The starting design is an antibody Fv that sits across a loop and the neighbouring helices and strands of its target, a ParB/Sulfiredoxin domain-containing protein. All structures and binding effects described here are computed predictions, not measurements.

Target: MRLEKIEVSKIKVGDRVRKDLGDIEGLARSIEDIGLLNPITVWRGGDGTYNLVAGERRLEACKRLGWEEIEAIVLEAGESEP

Starting design: VH: EVQLVESGGGLVQPGGSLRLSCAASGYTFTAYAMNWVRQAPGKGLEWVGWIRTRRGIPTYAADFKRRFTFSLDTSKSTAYLQMNSLRAEDTAVYYCAKNSQPRKYVSNRMDVWGQGTLVTVSS VL: DIQMTQSPSSLSASVGDRVTITCSASQDIFFILNWYQQKPGKAPKVLIYFTAFLQSGVPSRFSGSGSGTDFTLTISSLQPEDFATYYCQQTEYLPLTFGQGTKVEIK

Here is the predicted structure of the unmutated complex.
């Protein structure tokens, strides 16, 4: 796995297990104040896209802040997923 | 060089109060959250909470919310921990610890710690 | 709250041994786990963040692995300066929580 900055527009969000994301505005304010504390986790896709594994709230908050890139733990094919 | 220096620890009676200080230097104080972590003698690490230093927004672990208060003096790059109604179980070394990244470079790891200040609550 | 359980509580090993410490989370924390080292009378210092990334200045004999709920810190060739207590920490969910610690003693 690698720690990379990836384009937000290339991240595919699958069906959510959790329907309620909670207070995204509060999370966005925290990110604006002190930054993104934890990376999101993605699988690298074969087509130059990424599939979200974890961090949907963080991704949504960063989208609302207008971020074009986000730091991610990028998993490669054949690695263990949580 | 990034440094954190705690002060204000000492001996206090049960029911008493004490204010700890954490003086920060070598970085932009308002860009990083400040954690408070304690360690009772012979015990492990316990997160007390953190304060977001840009807007002064605290978050406490539930056990401390009623008796402990975080505050800041940004002009002095200093965080404070006000402890009230102290009990024997509050005896511990108290550390401040800086979050590692402001933004874009994430981790909620505590990459710089102070030396700690001892609080002893005893008759 | 997420409970972090370390195993073993203590161990003794010789210089040059491979040492393995485990950490289990009470629920899925994905990869959001740090390892700290604390020497007697000193503040903790971060060794590893996000399961497997080495903090700058930390020797390459330290490594981390795992995902989900089960994580491992490995010291590939134990050195005398590695006598310390090691703590895992999750930061995926509030409150931030540490394991109970693993004390490593050099024989």
């Amino acid at each position: 796995m690698r720690l990379e900055k990836i384009e937000v527009s290339k991240i595919k969000v699958g069906d959510r297990v959790r329907k309620d994301l909670g207070d995204i505005e509060g999370l966005a304010r925290s990110i604006e104040d002190i930054g993104l504390l934890n990376p999101i986790t993605v699988w690298r896709g074969g087509d130059g896209t990424y599939n979200l594994v974890a961090g949907e709230r963080r991704l949504e908050a960063c989208k609302r802040l207008g971020w074009e890139e986000i730091e991610a733990i990028v998993l490669e094919a054949g690695e263990s997923e949580p | 060089e990034v440094q954190l220096v705690e002060s204000g620890g000492g001996l206090v009676q049960p029911g008493g109060s004490l204010r700890l200080s954490c003086a920060a230097s070598g970085y932009t104080f308002t860009a990083y959250a400040m954690n408070w972590v304690r360690q009772a003698p012979g015990k492990g690490l316990e997160w007390v909470g953190w304060i977001r230093t840009r807007r002064g927004i605290p978050t406490y672990a539930a056990d401390f919310k009623r008796r402990f208060t975080f505050s800041l003096d940004t002009s002095k790059s200093t965080a404070y921990l006000q402890m009230n109604s102290l009990r024997a179980e509050d005896t511990a070394v108290y550390y401040c610890a800086k979050n590692s990244q402001p933004r874009k470079y994430v981790s909620n790891r505590m990459d710089v710690w102070g030396q700690g200040t001892l609080v002893t609550v005893s008759s | 709250d997420i409970q972090m359980t370390q195993s073993p509580s203590s161990l003794s090993a010789s210089v040059g041994d491979r040492v393995t410490i485990t950490c289990s989370a009470s629920q899925d924390i994905f990869f959001i786990l740090n390892w700290y080292q604390q020497k007697p009378g000193k503040a903790p210092k971060v060794l590893i963040y996000f399961t497997a990334f080495l903090q700058s200045g930390v020797p390459s004999r330290f490594s981390g692995s795992g995902s989900g709920t089960d994580f491992t810190l490995t010291i590939s060739s134990l050195q005398p300066e590695d006598f310390a207590t090691y703590y895992c920490q999750q930061t995926e969910y509030l409150p931030l929580t540490f394991g109970q610690g693993t004390k490593v003693e050099i024989k």

Heavy- and light-chain residues carry the prefixes H: and L:, target residues have none, and numbering is sequential along each chain.

CDR-H3 lies along the target loop from Leu36 to Pro39, while CDR-H2 brings arginines to the helix bearing Asp33 and Ile34. Light-chain phenylalanines cover a hydrophobic patch around Met1 and Leu3, and L:Glu92 pairs with Arg58. Each mutant is compared with its parent, the best design so far.

## Mutant 1

What does H:Val106Ser do in CDR-H3?

Result: The mutant is expected to be a comparable binder, and the parent stays. Valine packs against Leu36, Asn38, Pro39 and Glu71. Serine instead touches Leu37 and hydrogen-bonds to the Leu36 backbone, which may offset the lost packing.

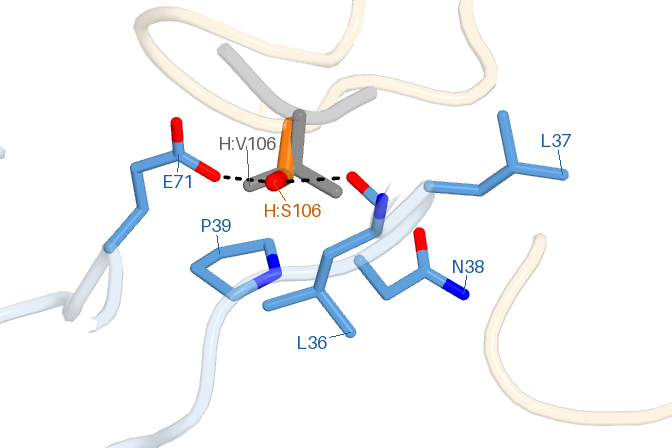
H:Val106Ser, with the old side chain gray, the new one orange, and target residues Leu36 to Pro39 and Glu71 blue. Here and below, any dashes link polar atoms that lie close in one sampled model; only those that persist from model to model count as bonds in the text.

## Mutant 2

How does H:Asn108Asp, which adds a charge to CDR-H3, fare?

Result: A weaker binder is expected, so the edit is dropped. Asparagine rests on Leu37 and shares a backbone hydrogen bond with it, whereas aspartate holds no steady contact. A charge is probably costly beside this hydrophobic residue.

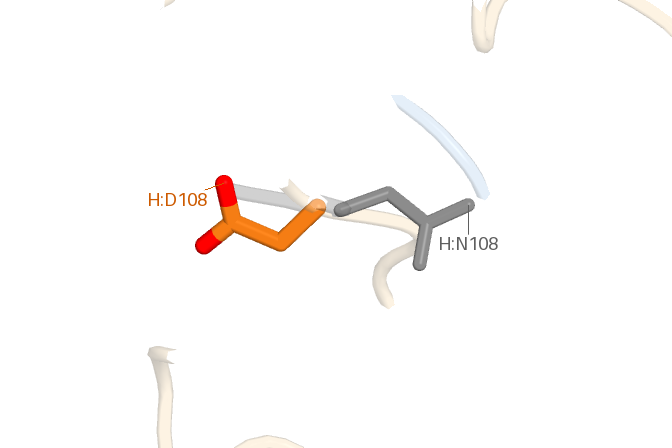
H:Asn108Asp, with the parent laid onto the new pose.

## Mutant 3

What happens when H:Arg55Gly in CDR-H2 joins L:Phe53Tyr in CDR-L2?

Result: This pair is expected to make a weaker binder and is discarded. In the parent, the arginine forms a salt bridge with Asp33, and the phenylalanine covers Met1, Arg2 and Leu3. The mutant cannot be placed reliably, so its contacts are unknown, and neither edit can be singled out.

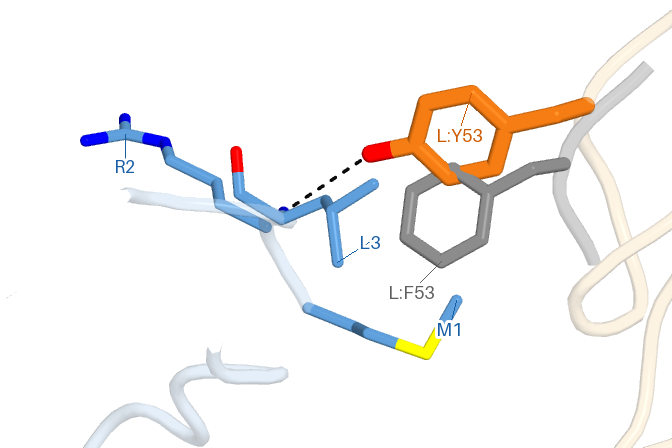
L:Phe53Tyr beside Met1, Arg2 and Leu3.

## Mutant 4

What follows from H:Ala33Ile in CDR-H1 together with H:Val106Pro?

Result: The mutant is expected to be a stronger binder and becomes the parent. Alanine touches only Ile34, while the larger isoleucine also reaches Leu37. Proline still packs against Glu71 but, lacking an amide hydrogen, gives up valine's backbone bond to it. This comparison alone cannot divide the credit.

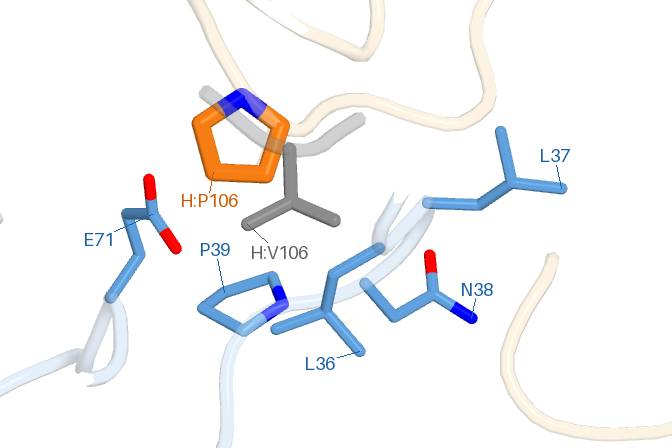
H:Val106Pro with Leu36 to Pro39 and Glu71.

## Mutant 5

What if H:Pro106Val restores the valine while H:Ile33 stays?

Result: The reversal is expected to give a weaker binder, so proline remains. Valine regains the backbone bond to Glu71 and touches Leu36 and Leu37, so the contacts do not explain the loss. Proline's ring may hold CDR-H3 in a suitable shape.

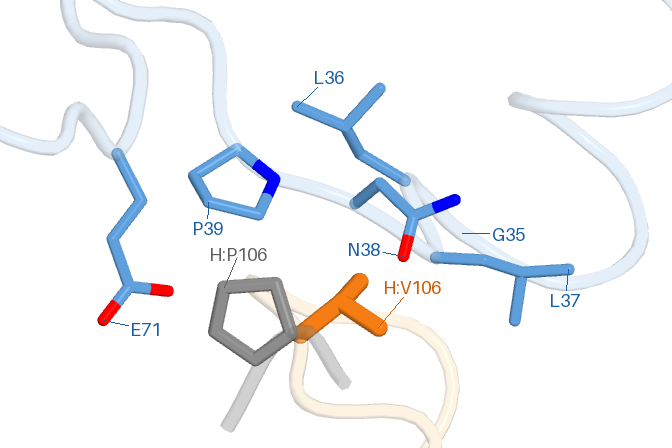
H:Pro106Val with Gly35 to Pro39 and Glu71.

## Mutant 6

How does the design respond to L:Phe53Ile plus L:Glu92Ser in CDR-L3?

Result: It is expected to be a much weaker binder, and neither edit is kept. The ring covering Met1 to Leu3 and the charge pairing with Arg58 are both removed. No dependable pose emerges, and either loss could be responsible.

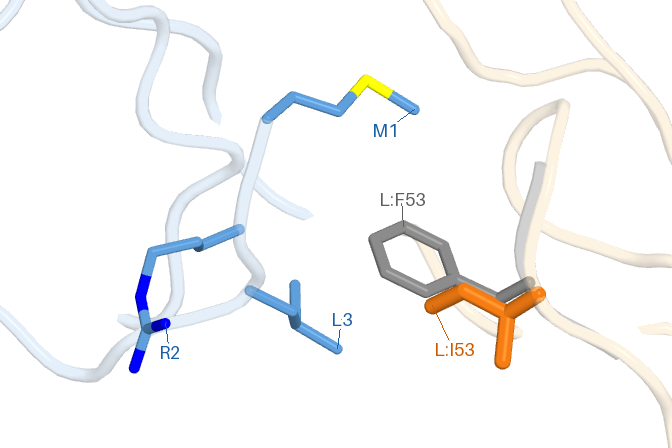
L:Phe53Ile laid onto the parent's pose, near Met1, Arg2 and Leu3.

## Mutant 7

What does H:Asn99Tyr do at the base of CDR-H3?

Result: The parent stays, as the mutant is expected to be a weaker binder. Asparagine only grazes Leu37. Tyrosine packs against it, but H:Asn108 loses both its packing and its backbone bond there. The ring appears to displace a more useful contact.

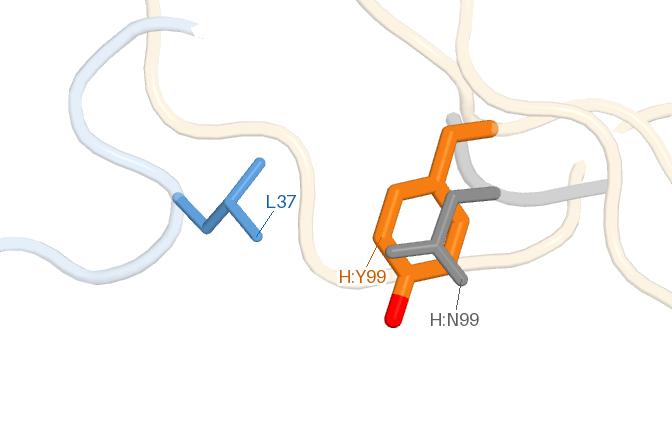
H:Asn99Tyr beside Leu37.

## Mutant 8

How does L:Glu92Tyr fare on its own?

Result: A much weaker binder is expected, and glutamate is retained. Neutral tyrosine cannot reproduce the salt bridge to Arg58. The mutant's pose is uncertain, but this edit and the earlier serine are both consistent with a need for negative charge here.

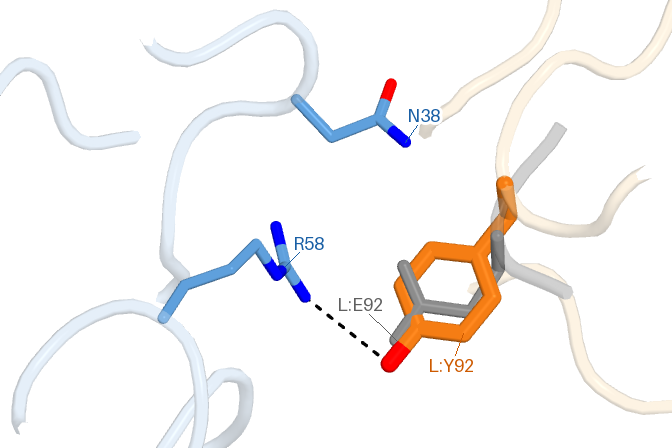
L:Glu92Tyr near Asn38 and Arg58.

## Mutant 9

What comes of shortening a CDR-H2 side chain with H:Arg52Ser?

Result: This mutant is expected to be a stronger binder and is carried forward. Arginine hydrogen-bonds to Ser30 and lies against it and Ile34. Serine instead donates a hydrogen bond to Asp33, suggesting that a small polar group fits this helix better. Elsewhere, H:Pro106 takes over contact with Leu3 from L:Phe50.

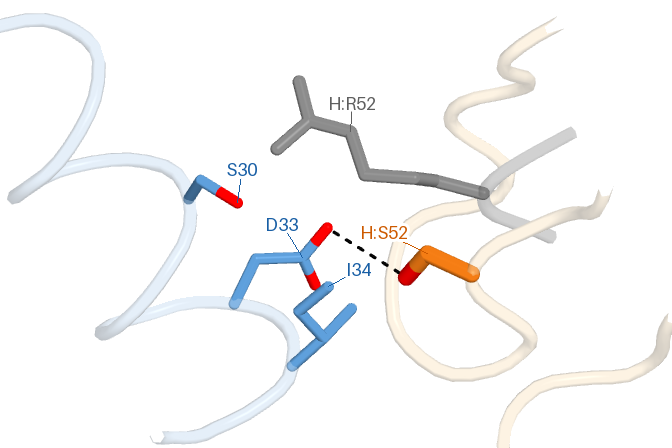
H:Arg52Ser with Ser30, Asp33 and Ile34.

## Mutant 10

What changes when H:Ile33Met swaps one hydrophobic residue for another?

Result: Methionine is expected to make a weaker binder, so isoleucine stays. Both touch Ile34 and Leu37, leaving the difference unexplained by contacts. The more flexible methionine may cost more to hold in place.

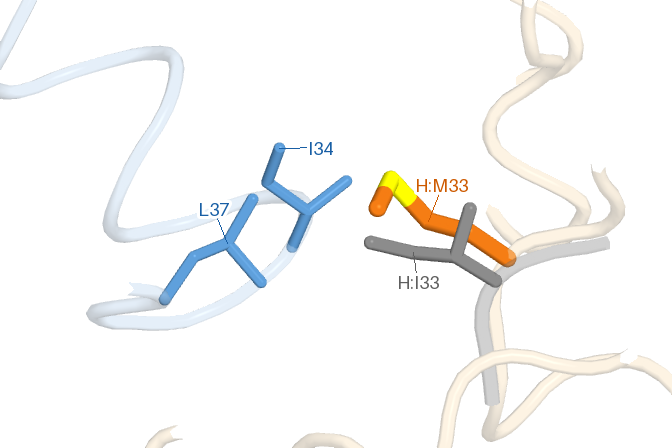
H:Ile33Met against Ile34 and Leu37.

## Mutant 11

What is the effect of H:Ser52Asp?

Result: The mutant is expected to be a far weaker binder and is set aside. Aspartate touches Ile34 but loses serine's bond to Asp33, and the backbone bond between H:Asn108 and Leu37 also disappears. Repulsion between the two aspartates plausibly shifts the interface.

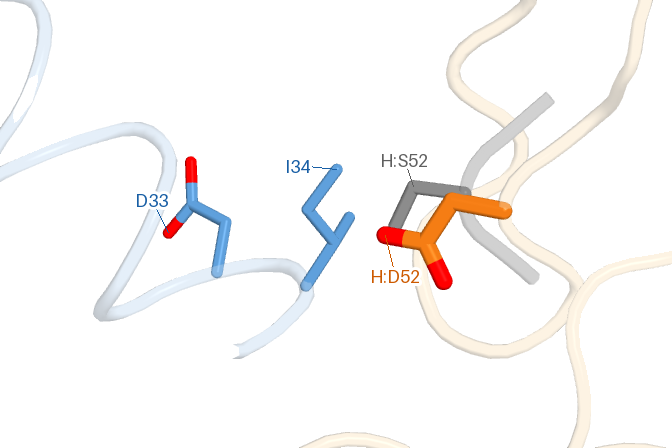
H:Ser52Asp near Asp33 and Ile34.

## Mutant 12

What do L:Phe30Trp in CDR-L1 and L:Phe50Ile in CDR-L2 do together?

Result: A binder of similar strength is expected, and the parent is unchanged. Tryptophan adds Val53 to the existing contacts with Ala54 and Pro82. Isoleucine keeps Pro39 and adds Leu3 and Ile73. Losses elsewhere, including the contact of H:Ile33 with Leu37, may cancel these gains.

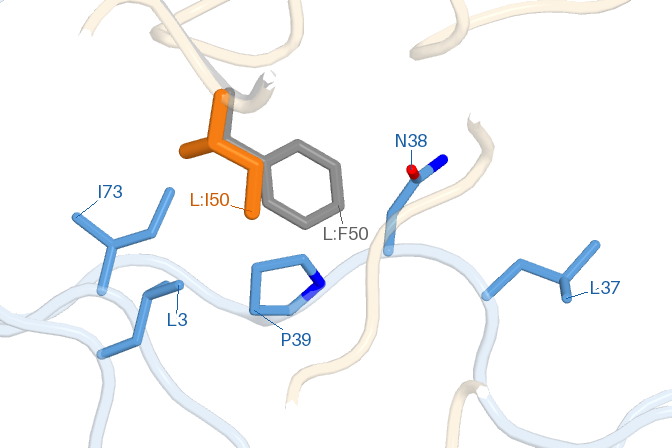
L:Phe50Ile with Leu3, Leu37 to Pro39 and Ile73.

## Mutant 13

Where does combining H:Ser52Tyr with L:Thr91Asp in CDR-L3 lead?

Result: The combination is expected to be a much weaker binder and is dropped. Tyrosine lies against Ser30 and Ile34 without bonding to Asp33, and H:Trp50 loses Leu37. Aspartate preserves threonine's hydrogen bonds to Asn38. Either the ring's bulk or the added charge could be at fault.

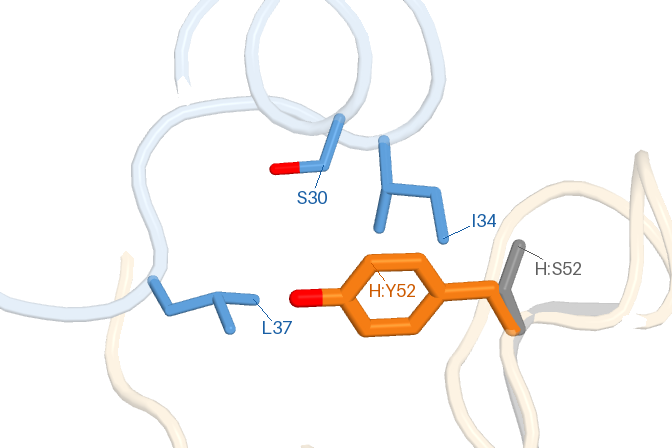
H:Ser52Tyr near Ser30, Ile34 and Leu37, with the parent laid onto the new pose.

## Mutant 14

What about H:Ser52Ile with the CDR-H3 edits H:Ser100Glu and H:Lys104Tyr?

Result: A far weaker binder is expected, so none is adopted. Isoleucine trades the Asp33 bond for packing on Ile34. Neither residue at H:100 makes a lasting contact, and tyrosine loses the lysine's faint contact with Lys5 and Glu71. Losing the Asp33 bond fits the earlier pattern, though its effect is not isolated.

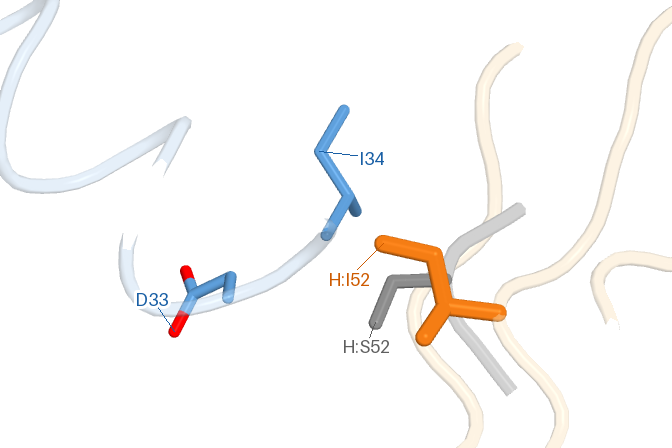
H:Ser52Ile beside Asp33 and Ile34.

## Mutant 15

How do L:Phe50Val and L:Thr91His fare as a pair?

Result: They are expected to yield a much weaker binder, and the parent stands. Valine touches Ile73 instead of Pro39, while histidine keeps the hydrogen bonds to Asn38. Uncovering Pro39 or crowding Asn38 might matter, but these modest contact changes do not clearly explain so large a drop.

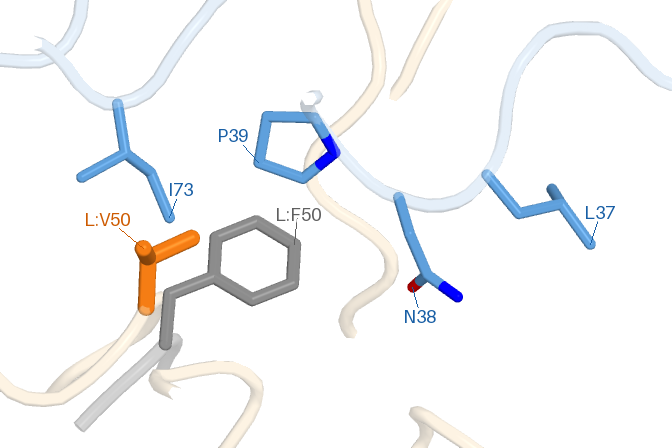
L:Phe50Val with Leu37 to Pro39 and Ile73.

## Mutant 16

What happens with H:Arg55Thr alongside H:Gln101Gly and H:Pro102Ser in CDR-H3?

Result: The mutant is expected to be a stronger binder, and all three edits are kept. Threonine retains arginine's packing on Asp33 and adds a hydrogen bond to it. Neither residue at H:101 holds the target, and serine loses proline's glancing contact with Ile34.

CDR-H3 nevertheless resettles, perhaps because it is more flexible. H:Lys104 gains a backbone bond to Leu36 and packs against Trp67, H:Tyr105 reaches Lys5, and H:Pro106 leaves Leu3, Pro39 and Glu71. The credit belongs to the edits as a group.

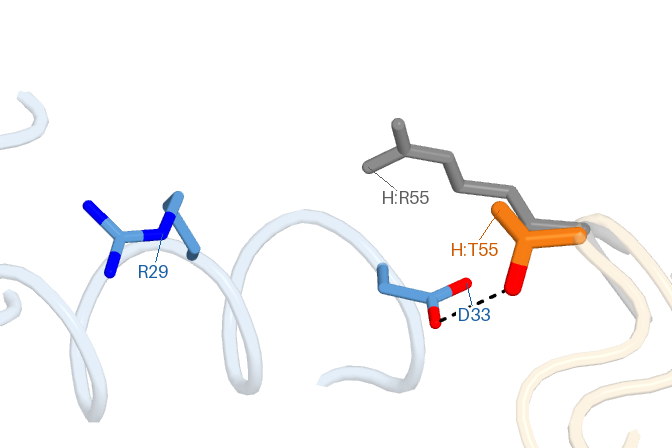
H:Arg55Thr near Arg29 and Asp33.

## What the target wants

The best design is mutant 16: VH: EVQLVESGGGLVQPGGSLRLSCAASGYTFTAYIMNWVRQAPGKGLEWVGWISTRTGIPTYAADFKRRFTFSLDTSKSTAYLQMNSLRAEDTAVYYCAKNSGSRKYPSNRMDVWGQGTLVTVSS VL: DIQMTQSPSSLSASVGDRVTITCSASQDIFFILNWYQQKPGKAPKVLIYFTAFLQSGVPSRFSGSGSGTDFTLTISSLQPEDFATYYCQQTEYLPLTFGQGTKVEIK

It carries H:Ala33Ile, H:Arg52Ser, H:Arg55Thr, H:Gln101Gly, H:Pro102Ser and H:Val106Pro. It is expected to be a much stronger binder than the starting design, and its interface is predicted with confidence.

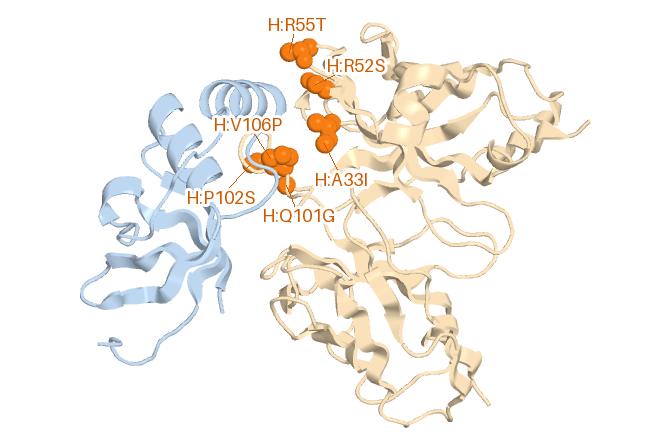
The final complex, with the target pale blue, the binder pale orange and the changed side chains as orange spheres.

At the helix, the predictions favor small hydrogen-bond donors around Asp33: H:Ser52 most clearly, and H:Thr55 as part of a combination, beside the salt bridge from H:Arg54. Ile34 and Leu37 take hydrophobic cover from H:Ile33 and H:Trp50.

Along the target loop, they favor proline at H:106 and a neutral H:Asn108 with its backbone bonded to Leu37. H:Lys104 and H:Tyr105 extend the interface to Leu36 and Trp67. In the light chain, they favor keeping acidic L:Glu92 opposite Arg58 and, less certainly, L:Thr91 at Asn38 and the phenylalanines over Met1, Leu3 and Pro39.

The predictions disfavor acidic or bulky residues at H:52, aspartate at H:108, methionine at H:33 and tyrosine at H:99. Extra packing is not expected to help when it displaces the hydrogen bonds to Asp33 or Leu37.